Recognition of a DUF86 domain by a helical minibinder

The target is a DUF86 domain-containing protein from the Patescibacteria group.

Target sequence, possibly one domain of the full protein: MLDKSLVEEKFKNIREYLTEIEEILKDDEKDIEKDFRSLRTLERNFQLIVDEIIDINMHLIRELELKTADDFQSTFRVLAESGILPYDFAEKIAPVVGLRNMLIHRYEKVEKRIFINHMREEYGDFTQYMKYVDEYLKTRQNS

The site is a largely helical surface with some flanking loop residues, and it presents both charged and nonpolar side chains. The binder has 70 residues and two helices.

Starting binder: MEKEFESEEEREIYEMYAKYAKEAIERIKNVEKRIKELIKKGASEEEIEKEVKLFKRHMKYLYDVLKVLQ

Folding the sequences together gives this model.
């Protein structure tokens, strides 16, 4: 059974992580890169957000009995095929899984200023993700 | 030539990023198709610029994935 309160709890966590990211991103890329606490917080919060989103995606797929996804990136396409996310948005956000994995597995190959710029471009996508999912859940209640 | 791996974990990680690269290429092709369609329709510069920005974002991601595969 779809657990809306579980999803709302995860949204709360994502918003808290985003608030910290937004504060850090007030500084220039050079200053963030030089301040290891800021950089590690930015990286950790990004990882936590992506993990929360993957958990939400997997919960929705399981409880709505949607098509099985081949990997965590493809969960976004499955949600789009089900009308939960727009197709173009799902295509736009799916790479965050790959970026998260690059930070974990190949940290030395990820240029930190490039990562910080990804965050500047992408953190708003996390807010938009939550909006789409919340709108879907509200529509389902009213039907 | 096939790449030799020191462990099963290393091979699995390499295959994961190879799949990400293939998927990034597919996304780039999809955005390119949309840009071509918008140009043919005489779409506004604003509409086209949104797709060009997304194209650049996918290209940057592909580049990062390919660096991991080296």
């Amino acid at each position: 059974m779809l657990d809306k309160s579980l999803v709302e709890e995860k949204f709360k966590n994502i918003r808290e992580y985003l608030t910290e990211i937004e504060e850090i991103l007030k500084d220039d890329e050079k200053d963030i890169e030089k301040d290891f606490r800021s950089l590690r917080t930015l990286e950790r919060n990004f990882q936590l957000i992506v993990d929360e989103i993957i958990d939400i995606n997997m919960h929705l797929i399981r409880e709505l009995e949607l098509k099985t996804a081949d990997d965590f990136q493809s969960t976004f396409r499955v949600l789009a095929e089900s009308g939960i996310l727009p197709y173009d948005f799902a295509e736009k956000i799916a790479p965050v899984v790959g970026l998260r994995n690059m930070l974990i597995h190949r940290y030395e190959k990820v240029e930190k200023r490039i990562f910080i710029n990804h965050m500047r471009e992408e953190y708003g996508d996390f807010t938009q993700y939550m909006k789409y999912v919340d709108e879907y859940l509200k529509t389902r209640q009213n039907s | 030539m096939e790449k030799e791996f020191e462990s099963e974990e290393e091979r699995e990680i390499y295959e994961m990023y190879a799949k990400y690269a293939k998927e990034a290429i597919e996304r780039i092709k999809n955005v390119e198709k949309r840009i071509k369609e918008l140009i043919k329709k005489g779409a506004s510069e604003e509409e086209i610029e949104k797709e060009v920005k997304l194209f650049k974002r996918h290209m940057k991601y592909l580049y990062d994935v390919l660096k991991v595969l080296q």

All structures and binding effects described here come from computation, not from experiment. Each round makes one or two replacements in the parent, the best design so far, and compares the result with it. The first parent is the starting binder, which has no reliably modelled position on the target.

Round 1. V31I adds a methylene group to a branched side chain in the binder's first helix, where the valine has no assignable target partner. Predicted binding is reduced. The variant cannot be placed reliably either, so contacts offer no explanation, and V31 stays.

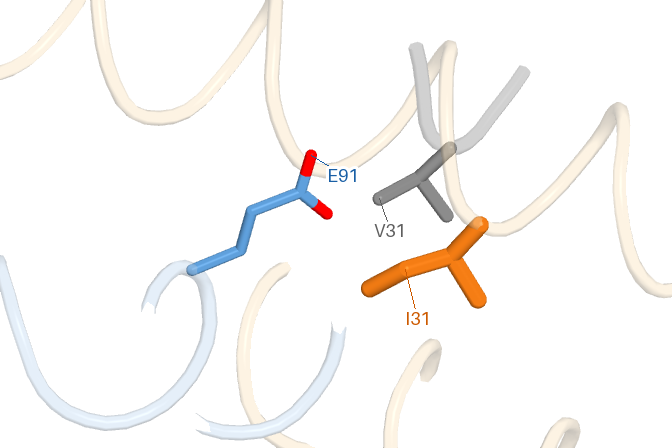
Binder replacement V31I and target E91, with the old side chain in gray, the new one in orange and target residues in blue. Here and below, any dashes link polar atoms that lie close in one sampled model; a bond that most other predictions lack is treated as absent in the text.

Round 2. E23F exchanges an acid for an aromatic ring in the first helix, while V65A shortens a nonpolar side chain in the second. Neither original residue has known contacts. The pair is predicted to be deleterious and is discarded. The binding geometry remains uncertain, and the two effects cannot be separated.

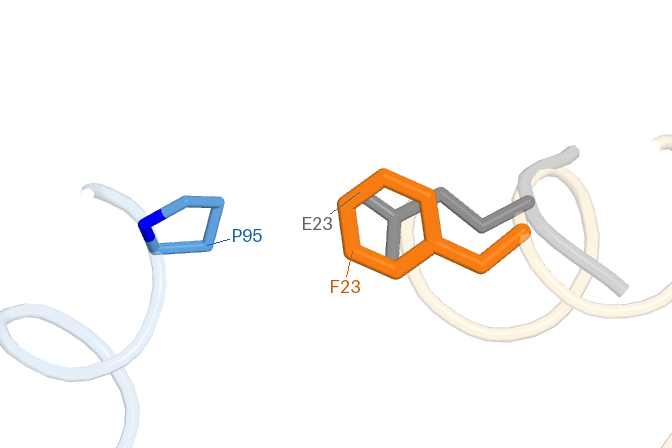
E23F and target P95, with the old binder superimposed on the new pose.

Round 3. Y17L substitutes an aliphatic side chain for a phenol in the first helix, and H58G removes an imidazole from the second. What the old residues touch is unknown. Predicted binding is essentially unchanged, and the parent is kept. Either both replacements matter little or their effects cancel.

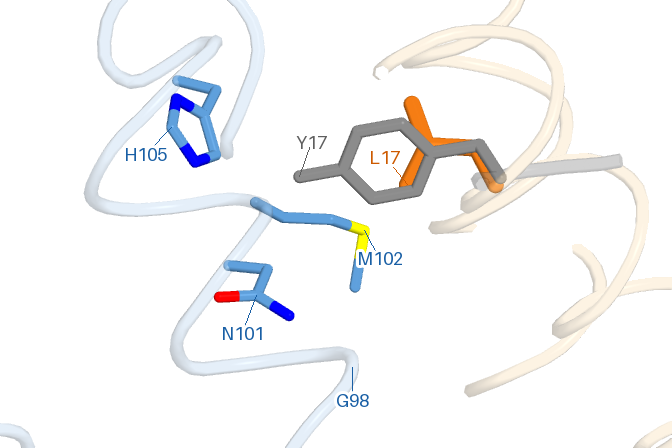
Y17L with target G98, N101, M102 and H105.

Round 4. E10D shortens an acidic side chain of the first helix, so far without a defined partner, by one carbon. The replacement is predicted to be neutral and is not adopted. With neither design convincingly docked, this says little about the reach a carboxylate needs here.

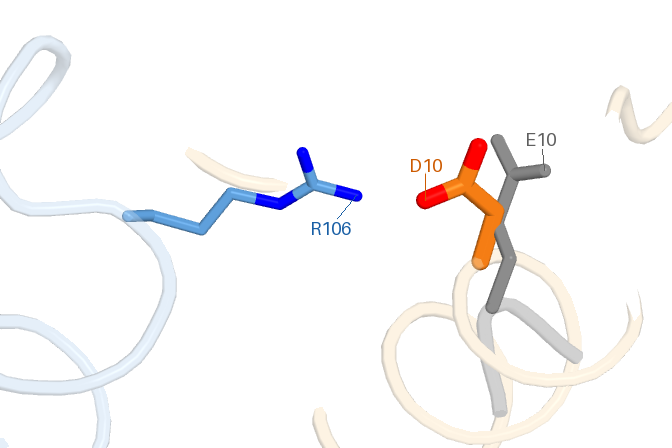
E10D beside target R106.

Round 5. Two charged residues of the second helix, neither with established contacts, are altered: E45K reverses a charge and R57G removes one. The result is a predicted loss, and both are dropped. The variant's placement is still unresolved. Glycine may loosen the helix, but the charge changes could equally be responsible.

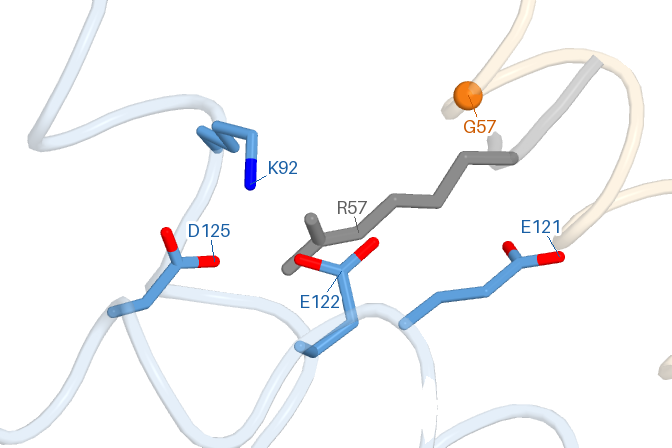
R57G with target K92, E121, E122 and D125.

Round 6. K19P puts proline within the first helix, in place of a lysine whose partners are undetermined. The variant is predicted to bind more weakly, so K19 remains. No trustworthy complex emerges. Proline lacks both the lysine's charge and the amide hydrogen needed for helical hydrogen bonding, and either deficit could contribute.

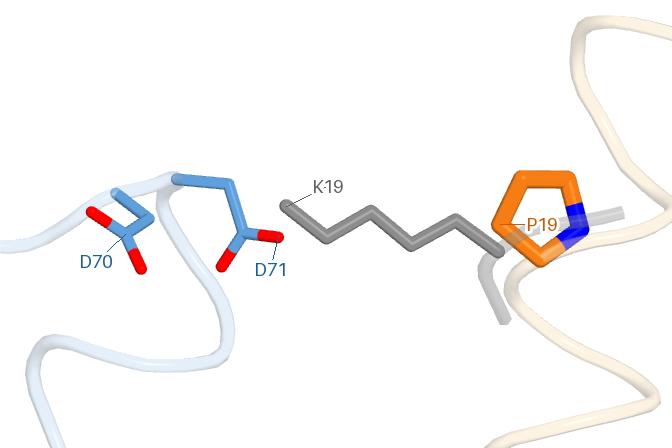
K19P near target D70 and D71.

Round 7. I13V trims a nonpolar side chain and R34S exchanges a long cation for a small polar group, both in the first helix and both without assigned contacts. Together they are predicted to be neutral. The binder still lacks a dependable orientation, and the parent stands.

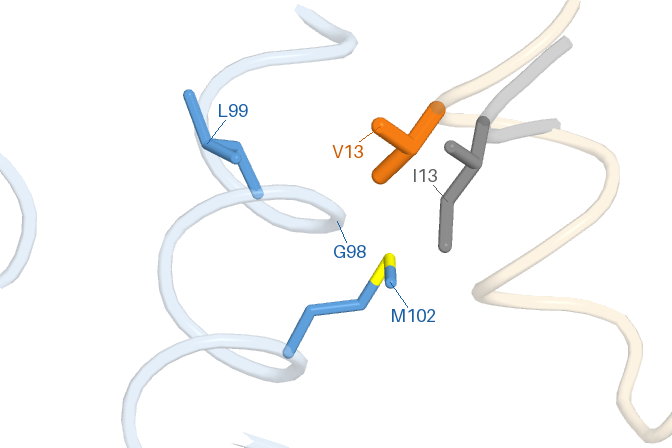
I13V with target G98, L99 and M102, the old binder overlaid on the new pose.

Round 8. Q70I makes the binder's last residue, which lies beyond the second helix and has no known partner, hydrophobic. Predicted binding is about the same. No interaction can be assigned to the isoleucine, and Q70 is retained.

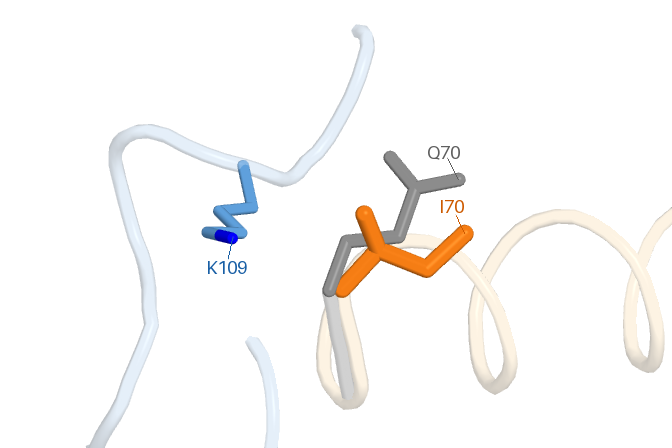
Q70I beside target K109.

Round 9. R27F and N30G replace two polar residues about a turn apart in the first helix with an aromatic ring and a glycine. Their original contacts are undefined. The combination is predicted to impair binding and is rejected. Without a credible complex, the cost cannot be traced to either position.

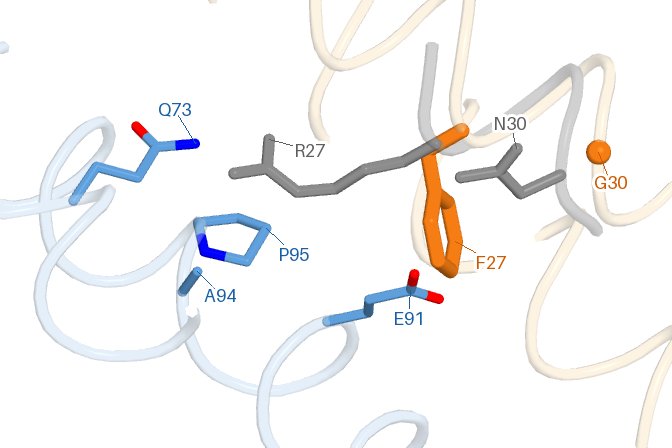
R27F and N30G with target Q73, E91, A94 and P95.

Round 10. Y17F removes only the hydroxyl from a tyrosine in the first helix, for which no contacts can be specified. The outcome is a large predicted gain, and this variant becomes the parent. The binder now takes up a well-defined position, with F17 resting against target N101 and M102. A plausible reason is that phenylalanine supplies a flat nonpolar face without a hydroxyl that is costly to bury. Leucine also lacks the hydroxyl but brings no predicted gain in round 3, which suggests that the ring matters, although H58G confounds that comparison.

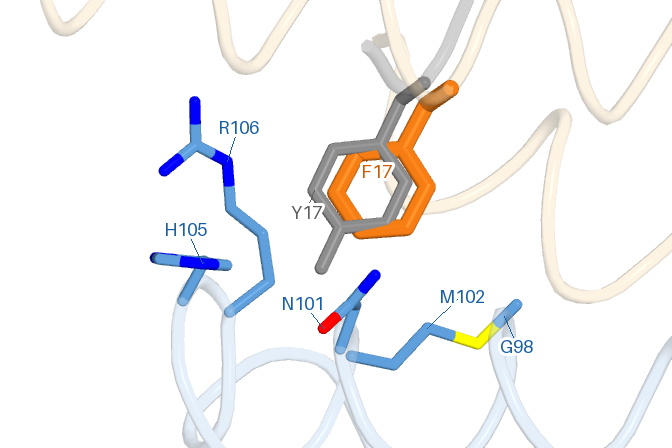
Y17F with target G98, N101, M102, H105 and R106.

Round 11. E23Q converts an acid to an amide in the first helix, and V68M lengthens a nonpolar side chain in the second. In the parent, E23 hydrogen-bonds to target Q73 but lies close to the similarly charged D71, while V68 touches target M102, R106 and K109. Predicted binding is improved, and both replacements pass into the new parent. Q23 hydrogen-bonds to D71, and M68 keeps the valine's three partners. Elsewhere, binder F17 gains contact with R106 and binder R27 forms a hydrogen bond to Q73. The amide probably relieves repulsion, and flexible methionine may fit its neighbors better, but neither can be credited alone.

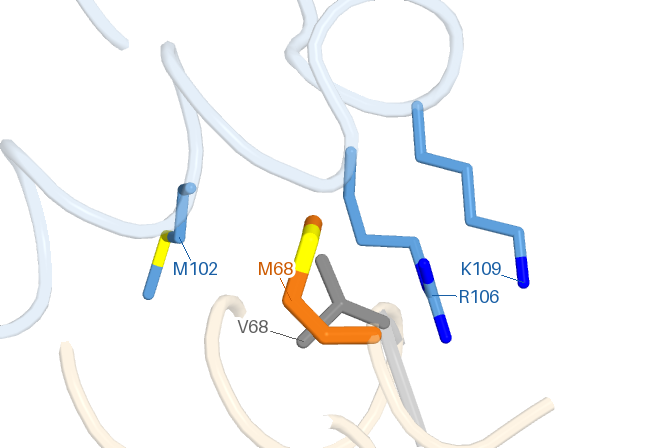
V68M with target M102, R106 and K109.

Round 12. V31I is now made in a parent where the valine just grazes target E91. It is predicted to be deleterious, as in round 1, and is not kept. I31 makes no persistent contact with the target. Binder Q23 gains a hydrogen bond to Q73, but F17 loses its contact with R106 and N30 its hydrogen bond to E91. The extra bulk may disturb the binder's own packing and so shift nearby interface residues.

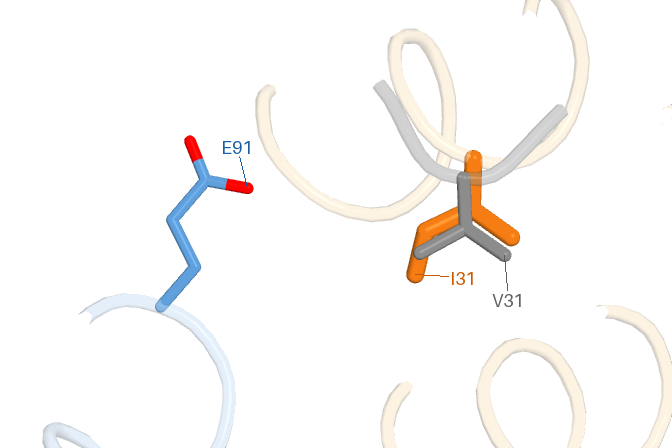
V31I next to target E91.

Round 13. R27W introduces an indole in the first helix, where arginine hydrogen-bonds to target Q73 and lies against E91 and P95. Predicted binding is little changed, so R27 stays. Tryptophan covers Q73, E91, A94 and P95 but does not reproduce the hydrogen bond. The hydrogen bond from binder Q23 to D71 and the salt bridge from binder R57 to E122 also disappear. Broader packing appears to offset these polar losses without exceeding them.

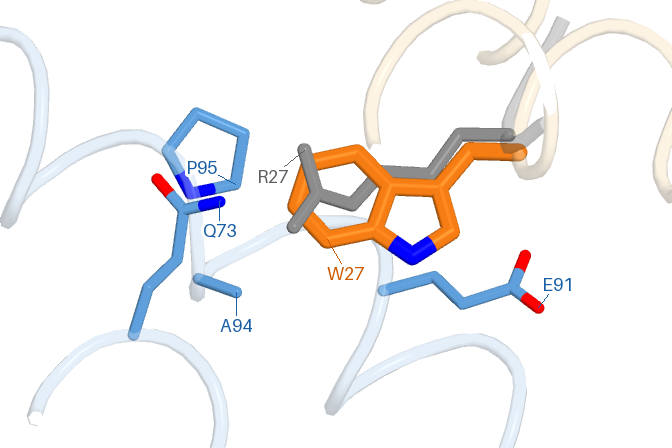
R27W with target Q73, E91, A94 and P95.

Round 14. K19R exchanges one cation for another at a first-helix position that forms a salt bridge with target D71. The variant is predicted to bind much more weakly and is discarded. It can no longer be positioned with confidence, so no contacts account for the size of the effect. The larger, planar guanidinium may not suit the space beside D71. Both proline and arginine are predicted to be inferior to lysine here, and charge alone seems insufficient.

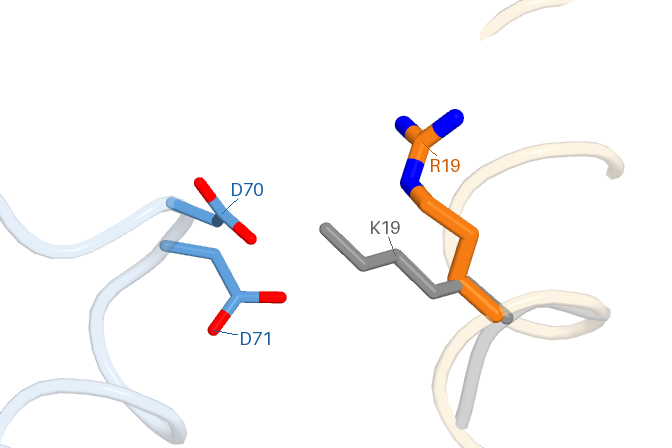
K19R with target D70 and D71, the variant superimposed on the parent's pose.

Round 15. R57S shortens a well-connected residue of the second helix. The arginine forms salt bridges with target E122 and D125, lies along K92 and E122, and hydrogen-bonds to the K92 backbone, despite sitting near that lysine's positive charge. A predicted loss follows, and R57 is retained. Serine keeps only a hydrogen bond to E122. The lost interactions apparently outweigh any relief of repulsion, a reading compatible with the paired replacement involving glycine in round 5.

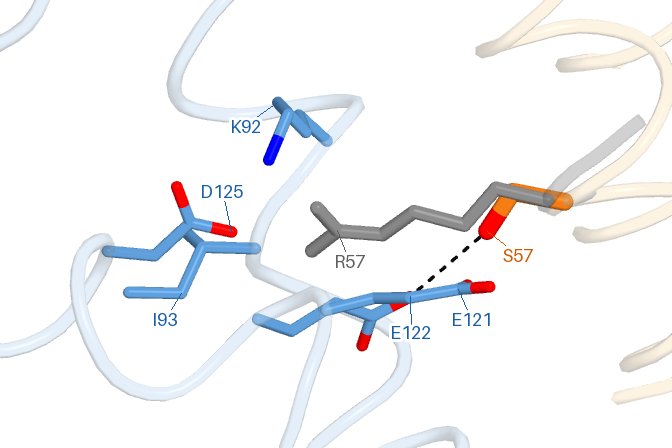
R57S with target K92, I93, E121, E122 and D125.

Round 16. Y61W enlarges an aromatic residue in the second helix. The tyrosine sits against target P95, G98, L99 and M102 and hydrogen-bonds to Q73. The replacement is predicted to impair binding severely and is rejected. Tryptophan touches the same four residues but loses the hydrogen bond, and binder D64 loses contact with M102. The indole probably cannot place a polar group where the hydroxyl lies, and its width may displace the helix.

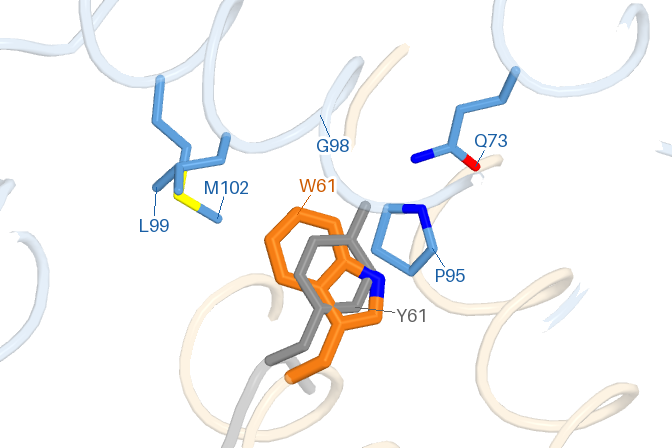
Y61W with target Q73, P95, G98, L99 and M102.

The best design overall is that of round 11, carrying Y17F, E23Q and V68M. Its interface is modelled with confidence, and its predicted binding far exceeds that of the starting binder.

Final binder: MEKEFESEEEREIYEMFAKYAKQAIERIKNVEKRIKELIKKGASEEEIEKEVKLFKRHMKYLYDVLKMLQ

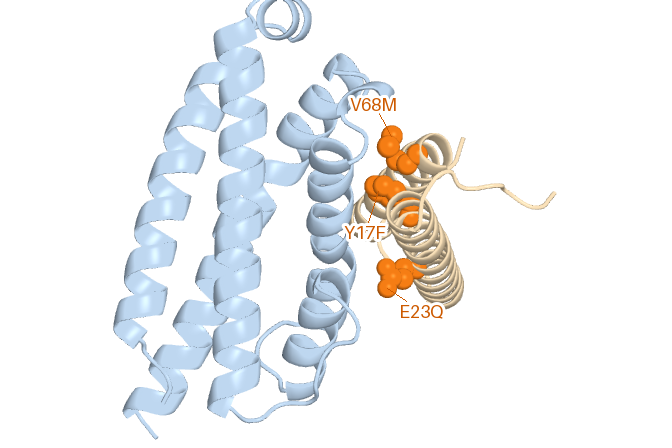
The final complex, with the target in pale blue, the binder in pale orange and side chains that differ from the start as orange spheres.

The predictions favor a binder that covers the target surface from P95 to M102 with closely fitted aromatic rings. Position 17 does best with phenylalanine, against N101 and M102, and position 61 with tyrosine, whose hydrogen bond reaches Q73. Binder Y20, V65 and M68 extend this packing, although none is tested alone.

Around this center, the predictions favor complementary polar groups: lysine at binder position 19 for target D71, and arginine at 57 for E122 and D125. A neutral amide at 23 suits D71, on the evidence of a paired replacement, while position 27 accepts arginine or tryptophan. The modelled salt bridges from binder E10, R34, K60 and K67 to target R106, E91, E121 and E111, respectively, complete the rim, but their individual value is unestablished.

The predictions argue against tyrosine at 17, proline or arginine at 19, isoleucine at 31, a short side chain at 57 and tryptophan at 61, and probably against an acid facing D71. At this site, even a chemically conservative replacement can have a large predicted effect on binding.